# Mutating a nanobody against a DOMON-like domain-containing protein

The target was a DOMON-like domain-containing protein from Erythrobacteraceae.

Target sequence: MRELVLHPDSPSGPASGIAAFIRPTEEGVKVSFAIRGNLAQIVVPHEQAPERADDLWRTTCCEVFWQEEGAPNYTEFNLSPSSRWAAYAFTDYRAGREDIAVRGIEITTEAEGDVLRLEAQIEAELHFPAQVGMSVVVEREGGEMQYWALAFPDGEPDFHSAECRALGLAGRL

Starting nanobody, numbered sequentially along its chain: DVQLQESGGGLVQAGGSLRLSCAASGSIDSFNTVGWWRQAPGKEREFVARIDWRGTIKLADSVKGRFTISIDSAENTLALQMNRLKPEDTAVYYCFASDKLSYWGQGTQVTVSS

Predicted starting complex, target first:
């Protein structure tokens, strides 16, 4: 379990803390995001049919970035509380974006007390060793946005920065 | 670097109307969300109205049926039409826009006298 940091230019609420977890599985990874805060002020997309969609980051959304060590290319997964998802490959920093095939992405989201928990099973081709980024966009009622990640570069929030990929995974062990 | 400038504030009798306008230095249609917030003396800033990137409008319960929010793309402005004003609507009104960052105008005073 890793604590995410709030970007210094983000507002201090509605989320007050986010913990993230990732574990390799036989067919991919399992991830969990626990968002603590004033849940009544967090915009949580309603449950929809699970399917690929774009622009999920424009509201509350969890993200995983995966880069095999030594590669310039990386993968971005967007995981919505609505059960919608996206998977993109990039040939370099924000370049050459293409949709990629996955075997499946299953998302469950539950609220208990002041915690919103999103869990996802991502079944996709992922190579080790890797540097991994875990990040969350939280939309507040009224349109303010918080950006949370393992780490941030200087400047504006930028989840595509290699500096955000602060978690090394050596193998499936 | 986004600049937001409010105009249209002032003093009005209860039951009257005002129209606030907000000019943006960049295209107002390019933001994820645009809207209005207000802050009365000694109170926390509170949400009034917003339009999101899909064009979906949300109004605070306290202003529903009295206030209307709109974008004029030709003028590149965000407007707030305020009707049937009450003394409790007295506040500094702030234009708001967001994408990766939040941007705020300087605010314009609205005073509703009884």
């Amino acid at each position: 379990m890793r604590e995410l940091v709030l970007h210094p230019d983000s507002p201090s609420g509605p989320a007050s803390g986010i913990a993230a977890f990732i574990r390799p599985t036989e067919e991919g990874v399992k991830v969990s995001f626990a968002i603590r805060g004033n849940l009544a002020q967090i915009v949580v997309p309603h449950e929809q049919a699970p399917e690929r969609a774009d622009d999920l980051w424009r509201t509350t959304c969890c993200e995983v970035f995966w880069q095999e060590e030594g590669a310039p290319n990386y993968t971005e997964f967007n995981l919505s509380p609505s059960s919608r998802w996206a998977a993109y490959a990039f040939t370099d920093y924000r370049a050459g974006r293409e949709d990629i095939a996955v075997r499946g992405i299953e998302i469950t989201t539950e609220a208990e007390g002041d915690v919103l928990r999103l869990e996802a099973q991502i079944e996709a081709e992922l190579h080790f060793p890797a540097q991994v980024g875990m990040s969350v966009v939280v939309e507040r009622e009224g349109g303010e946005m918080q950006y949370w990640a393992l780490a941030f570069p200087d400047g504006e929030p930028d989840f595509h920065s290699a500096e955000c990929r602060a978690l090394g995974l050596a193998g499936r062990l | 670097d986004v600049q937001l400038q409010e105009s249209g504030g002032g003093l009005v009798q209860a039951g009257g109307s005002l129209r606030l306008s907000c000019a943006a230095s960049g295209s107002i249609d390019s933001f994820n969300t645009v809207g209005w917030w207000r802050q009365a003396p000694g109170k926390e800033r509170e949400f009034v109205a917003r339009i999101d990137w899909r064009g979906t409008i949300k109004l605070a319960d306290s202003v529903k049926g009295r206030f209307t929010i709109s974008i004029d793309s030709a003028e590149n402005t965000l407007a707030l039409q305020m009707n049937r004003l009450k003394p409790e609507d007295t506040a500094v009104y702030y234009c708001f826009a967001s994408d990766k960052l939040s941007y705020w105008g300087q605010g314009t005073q609205v005073t509703v006298s009884s």

All structures and binding changes described here came from computational predictions of each variant's interface, and none was measured.

## Lys100 to Leu

The nanobody's Lys100, in CDR3, lay near another positive charge, target Arg94. With leucine there, predicted binding was about the same, and the starting design remained the baseline. Leucine rested against target Tyr147, but trading the apparent repulsion for this contact brought no net benefit.

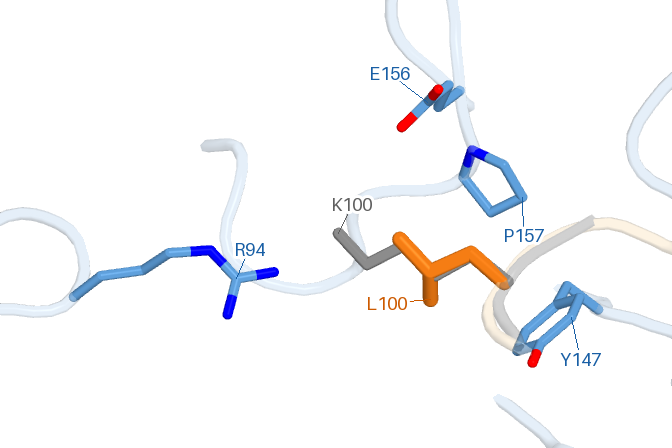
Lys100 to Leu, with the old side chain gray, the new one orange, and target Arg94, Tyr147, Glu156 and Pro157 blue. The close-ups each come from a single predicted structure, whose polar contacts are dashed; the text counts only contacts that most of the models share.

## Phe96 to Tyr

Phe96 in CDR3 lay against target Gly143 and Glu144. The tyrosine design was a poorer predicted binder. It could not be placed reliably on the target, perhaps because the added hydroxyl lacked room or a hydrogen-bond partner.

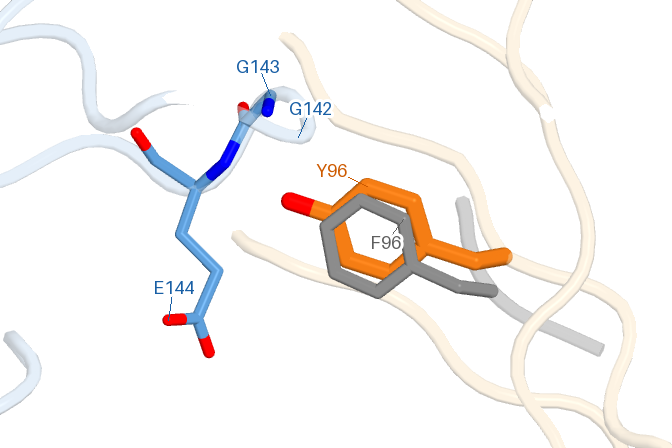
Phe96 to Tyr beside target Gly142, Gly143 and Glu144.

## Lys58 to His

The nanobody's Lys58, in CDR2, formed a salt bridge with target Glu141. Histidine made a far better predicted binder, which became the baseline.

His58 had no lasting target contact, but nanobody Arg50 gained a salt bridge to target Glu139 and packing against Gly143. The benefit may therefore have been indirect, with removal of a nearby positive charge letting Arg50 settle differently.

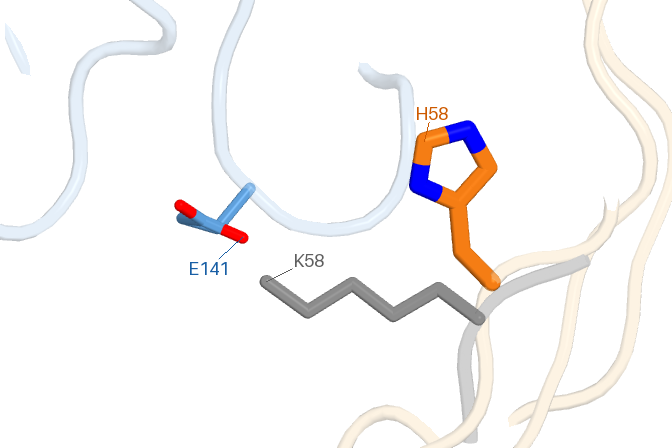
Lys58 to His near target Glu141.

## Asp99 to Arg

Asp99 in CDR3 hydrogen-bonded through its backbone to target Tyr147. Mutation to arginine was expected to hurt. The backbone bond survived, so the contacts did not explain the decline.

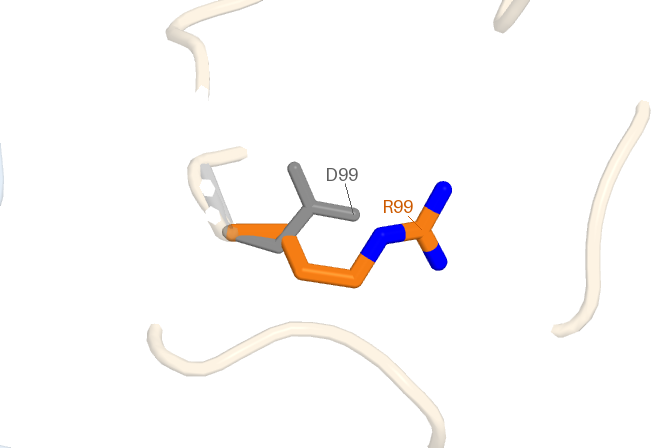
Asp99 to Arg, with no target residue near enough to show.

## Ser98 to Gly

In the baseline, Ser98 of CDR3 only grazed target Gly143, Glu144 and Met145. Glycine left predicted binding essentially unchanged and was not kept. It made no consistent contact, and the bond from nanobody Asp99 to target Tyr147 disappeared, suggesting that both this bond and the serine side chain were dispensable.

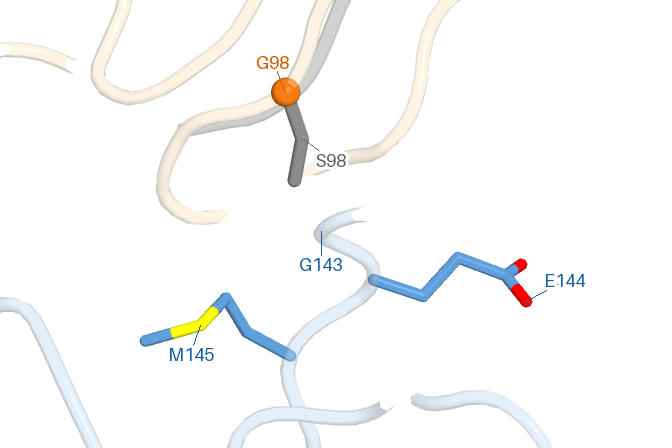
Ser98 to Gly beside target Gly143, Glu144 and Met145.

## Lys100 to Ser

Still near target Arg94, nanobody Lys100 now also leaned on target Pro157 and hydrogen-bonded to its backbone. Serine was expected to hurt greatly, and no dependable binding arrangement emerged. Since leucine had been tolerated in the starting design, side-chain reach probably mattered more than charge.

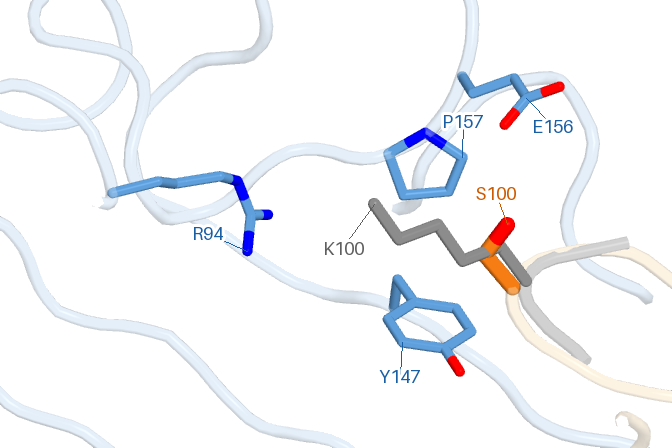
Lys100 to Ser among target Arg94, Tyr147, Glu156 and Pro157.

## Trp53 to Arg

Trp53 in CDR2 packed against target Asp55 and Arg58. Arginine gave a far poorer predicted binder, whose position on the target was uncertain. A likely reason was the replacement of a broad aromatic face with a positive charge beside the target's own arginine.

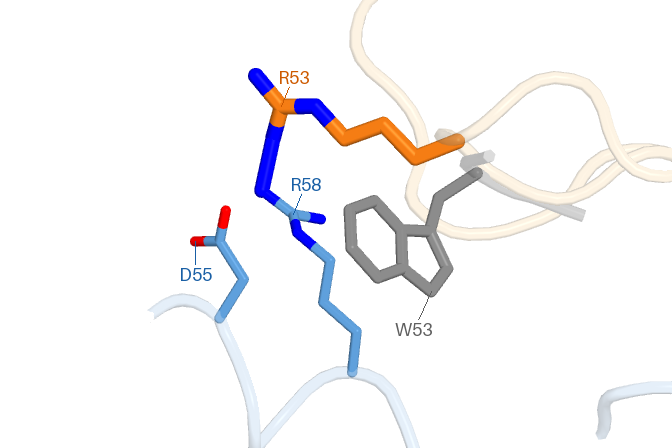
Trp53 to Arg near target Asp55 and Arg58.

## Ser98 to Thr

Nanobody Ser98, in light contact with target Gly143, Glu144 and Met145, was changed to threonine. This design was a much poorer predicted binder and lacked a well-defined bound structure. Given that glycine had been tolerated, the extra methyl group may have crowded the site or strained the loop.

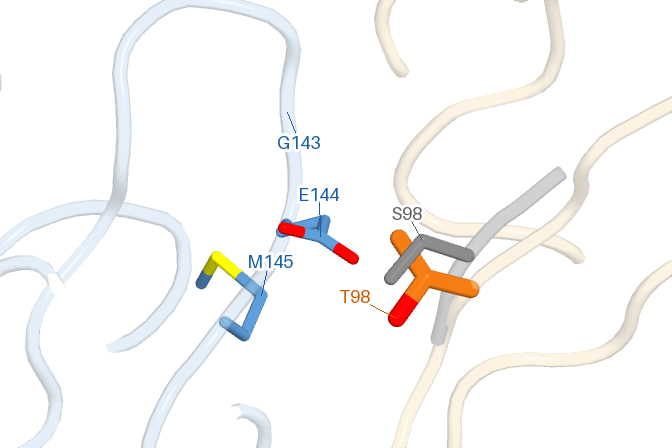
Ser98 to Thr alongside target Gly143, Glu144 and Met145.

## Trp53 to Leu

Leucine replaced the nanobody tryptophan that lay against target Asp55 and Arg58. The mutation was expected to hurt severely, and the complex could not be modelled with confidence. Hydrophobicity alone seemed insufficient, plausibly because leucine offers no flat ring for an arginine to lie on.

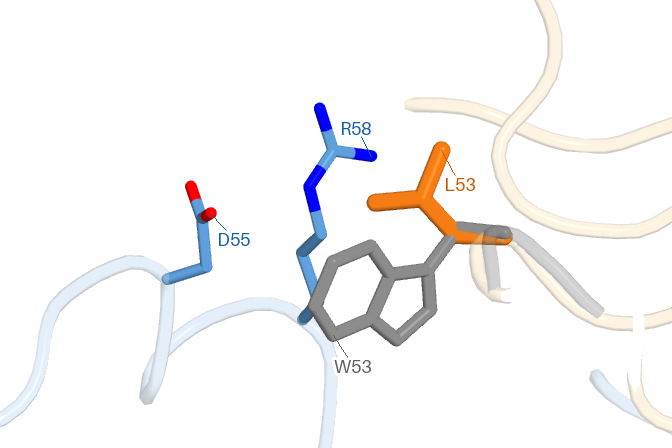
Trp53 to Leu, overlaid on the baseline pose, with target Asp55 and Arg58.

## Ser102 to Tyr

Ser102 in CDR3 just brushed target Glu144. With tyrosine, the nanobody was a far poorer predicted binder and had no reliable placement. The large ring may not have fitted the space around the serine.

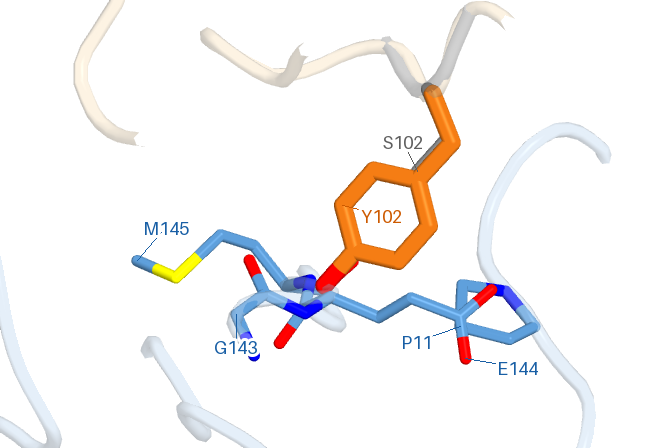
Ser102 to Tyr, overlaid on the baseline pose, with target Pro11, Gly143, Glu144 and Met145.

## Leu101 to Ile

Leu101 in CDR3 nestled against target Asp9 and Glu156. Swapping it for its isomer was expected to hurt. Isoleucine touched target Pro157 instead, suggesting that branching nearer the backbone kept it from reaching leucine's partners.

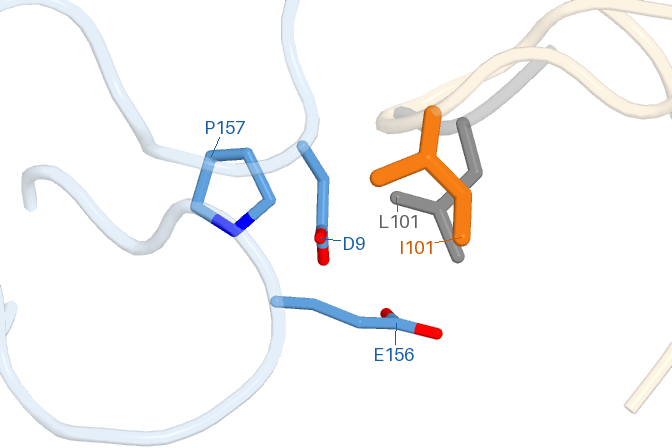
Leu101 to Ile near target Asp9, Glu156 and Pro157.

## Ser102 to Asp

Aspartate replaced nanobody Ser102, which had scarcely reached target Glu144. The result was a poorer predicted binder. Asp102 pressed against Glu144, bringing two negative charges together. That repulsion probably outweighed new contacts from nanobody Trp37, Arg50 and Leu101 to target Glu144, the Glu141 backbone and Pro157, respectively.

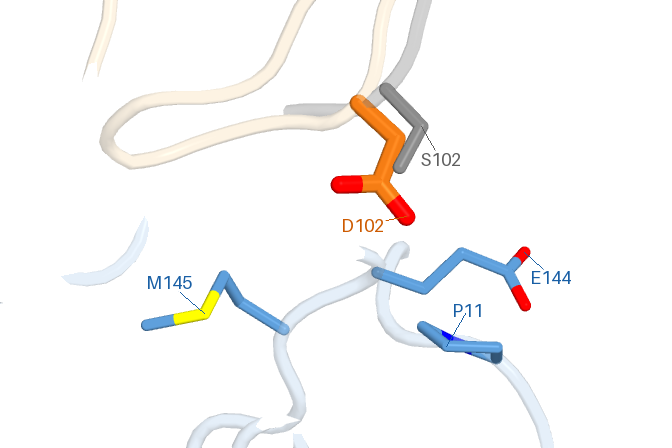
Ser102 to Asp with target Pro11, Glu144 and Met145.

## Leu101 to Ser

Nanobody Leu101, the partner of target Asp9 and Glu156, was shortened to serine. This was expected to hurt badly, and it left the binding geometry unresolved. Together with the isoleucine result, it suggested that the site needed both the bulk and the shape of leucine.

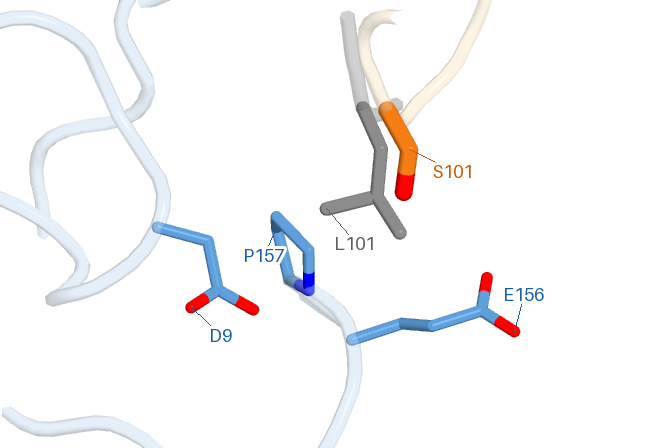
Leu101 to Ser beside target Asp9, Glu156 and Pro157.

## Asp99 to Trp

Tryptophan replaced nanobody Asp99, whose backbone bonded to target Tyr147. A far poorer predicted binder resulted. The ring met target Trp57 and Arg58, and the backbone bond was lost. As arginine had also been unfavorable, bulk or loss of the negative charge may have disturbed CDR3.

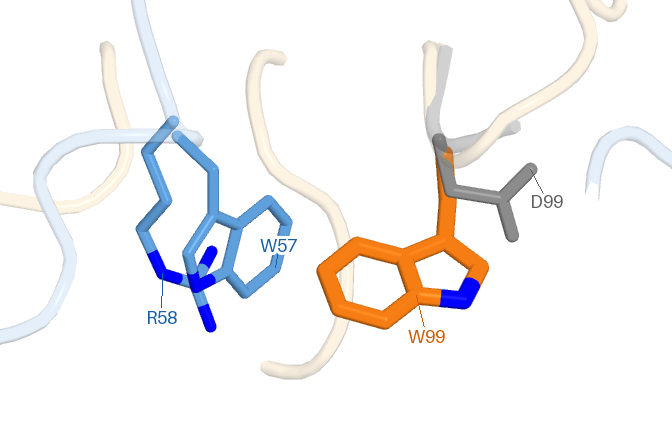
Asp99 to Trp near target Trp57 and Arg58.

## Trp53 to Tyr

Nanobody Trp53, resting on target Asp55 and Arg58, was mutated to tyrosine. The change was expected neither to help nor to hurt, so tryptophan stayed. Tyrosine kept only the Arg58 contact, which suggested that an aromatic ring against this arginine was what the arginine and leucine designs had lacked.

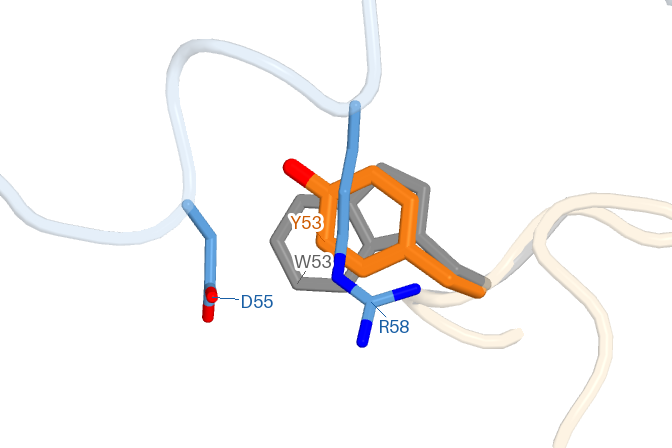
Trp53 to Tyr alongside target Asp55 and Arg58.

## Arg50 to Leu

Arg50 in CDR2 formed a salt bridge with target Glu139 and lay across Gly142 and Gly143. The leucine design was a poorer predicted binder. Only the Gly142 contact remained, and apparently nothing compensated for the losses.

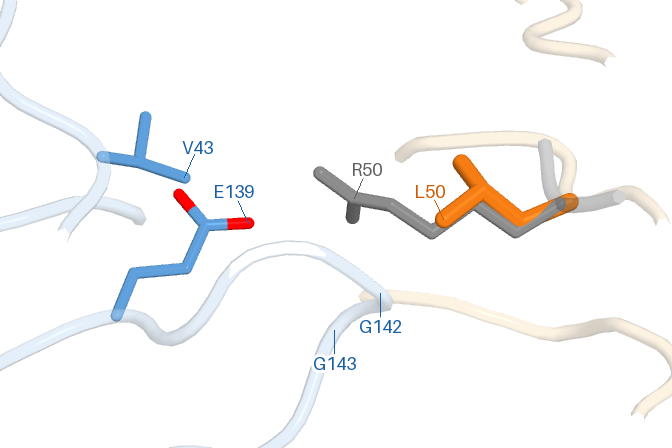
Arg50 to Leu with target Val43, Glu139, Gly142 and Gly143.

## Arg50 to Ile

The same nanobody arginine, contacting target Glu139, Gly142 and Gly143, was changed to isoleucine. This design was a far better predicted binder and became the baseline, retaining His58.

Like leucine, isoleucine touched only target Gly142, but now the framework gained contacts. Nanobody Trp37 packed against target Arg140 and hydrogen-bonded to the Gly142 backbone, while nanobody Trp104 met target Glu144. Isoleucine's shape may have let the target sit closer to the framework, more than repaying the lost salt bridge.

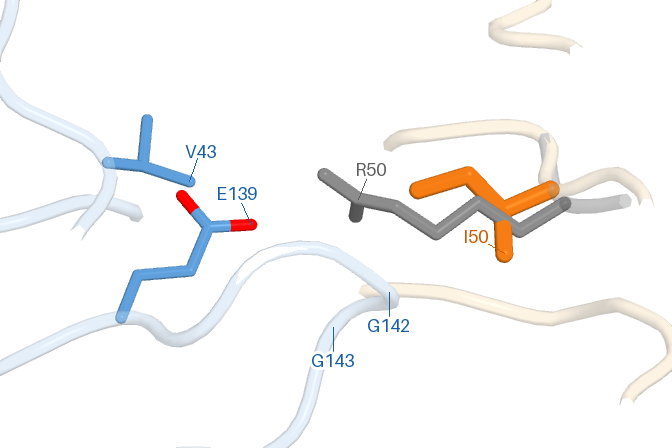
Arg50 to Ile with target Val43, Glu139, Gly142 and Gly143.

## Asn32 to Arg

Asn32 in CDR1 lay against target Arg58 and hydrogen-bonded to both its backbone and side chain. Arginine was expected to hurt greatly and was not adopted.

It kept the backbone bond, formed a salt bridge with target Glu139 and touched Met145, while nanobody Lys100 reached target Tyr147. These gains apparently could not replace asparagine's close fit to target Arg58, and the added positive charge may also have been unfavorable.

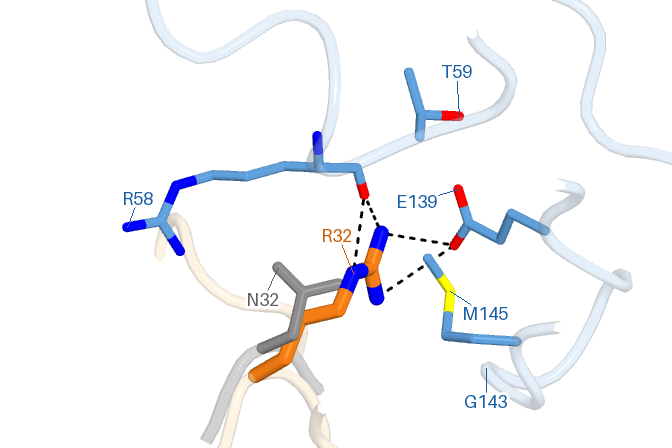
Asn32 to Arg among target Arg58, Thr59, Glu139, Gly143 and Met145.

## Lys58 to His with Arg50 to Ile

The best design overall carried these two mutations. It was a far better predicted binder than the starting nanobody, and its interface was modelled with confidence.

Final sequence: DVQLQESGGGLVQAGGSLRLSCAASGSIDSFNTVGWWRQAPGKEREFVAIIDWRGTIHLADSVKGRFTISIDSAENTLALQMNRLKPEDTAVYYCFASDKLSYWGQGTQVTVSS

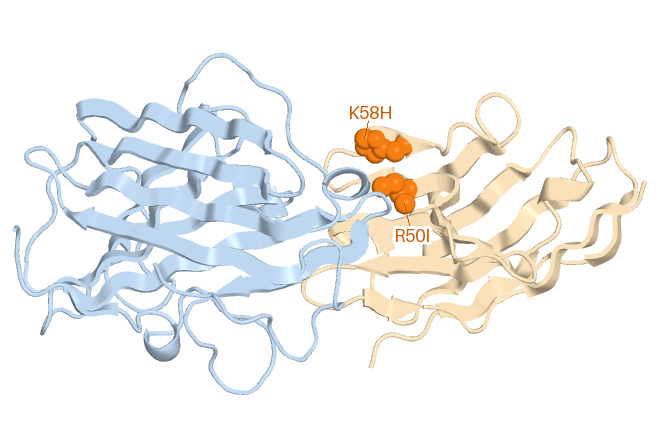
The final complex, with the target pale blue, the nanobody pale orange, and its mutated Ile50 and His58 side chains as orange spheres.

The predictions favored a binder that enclosed the target's Arg140 to Glu144 segment with largely nonpolar and aromatic side chains: Thr33, Trp37, Phe47, Ile50, Phe96 and Trp104. The segment's two glycines expose backbone, to which nanobody Trp37 and Ser98 hydrogen-bonded in the final model. At binder positions 50 and 58, isoleucine and histidine were preferred to salt-bridging residues, although leucine could not stand in for isoleucine.

Target Arg58 was best served by the binder's Asn32 and an aromatic ring at position 53. In CDR3, the predictions favored phenylalanine at 96, a very small residue at 98, aspartate at 99, a side chain with reach at 100, leucine at 101 against target Asp9 and Glu156, and serine at 102. They argued against added bulk at 98, 99 or 102, shortening 100 or 101 to serine, positive charge beside target Arg58, and negative charge beside target Glu144.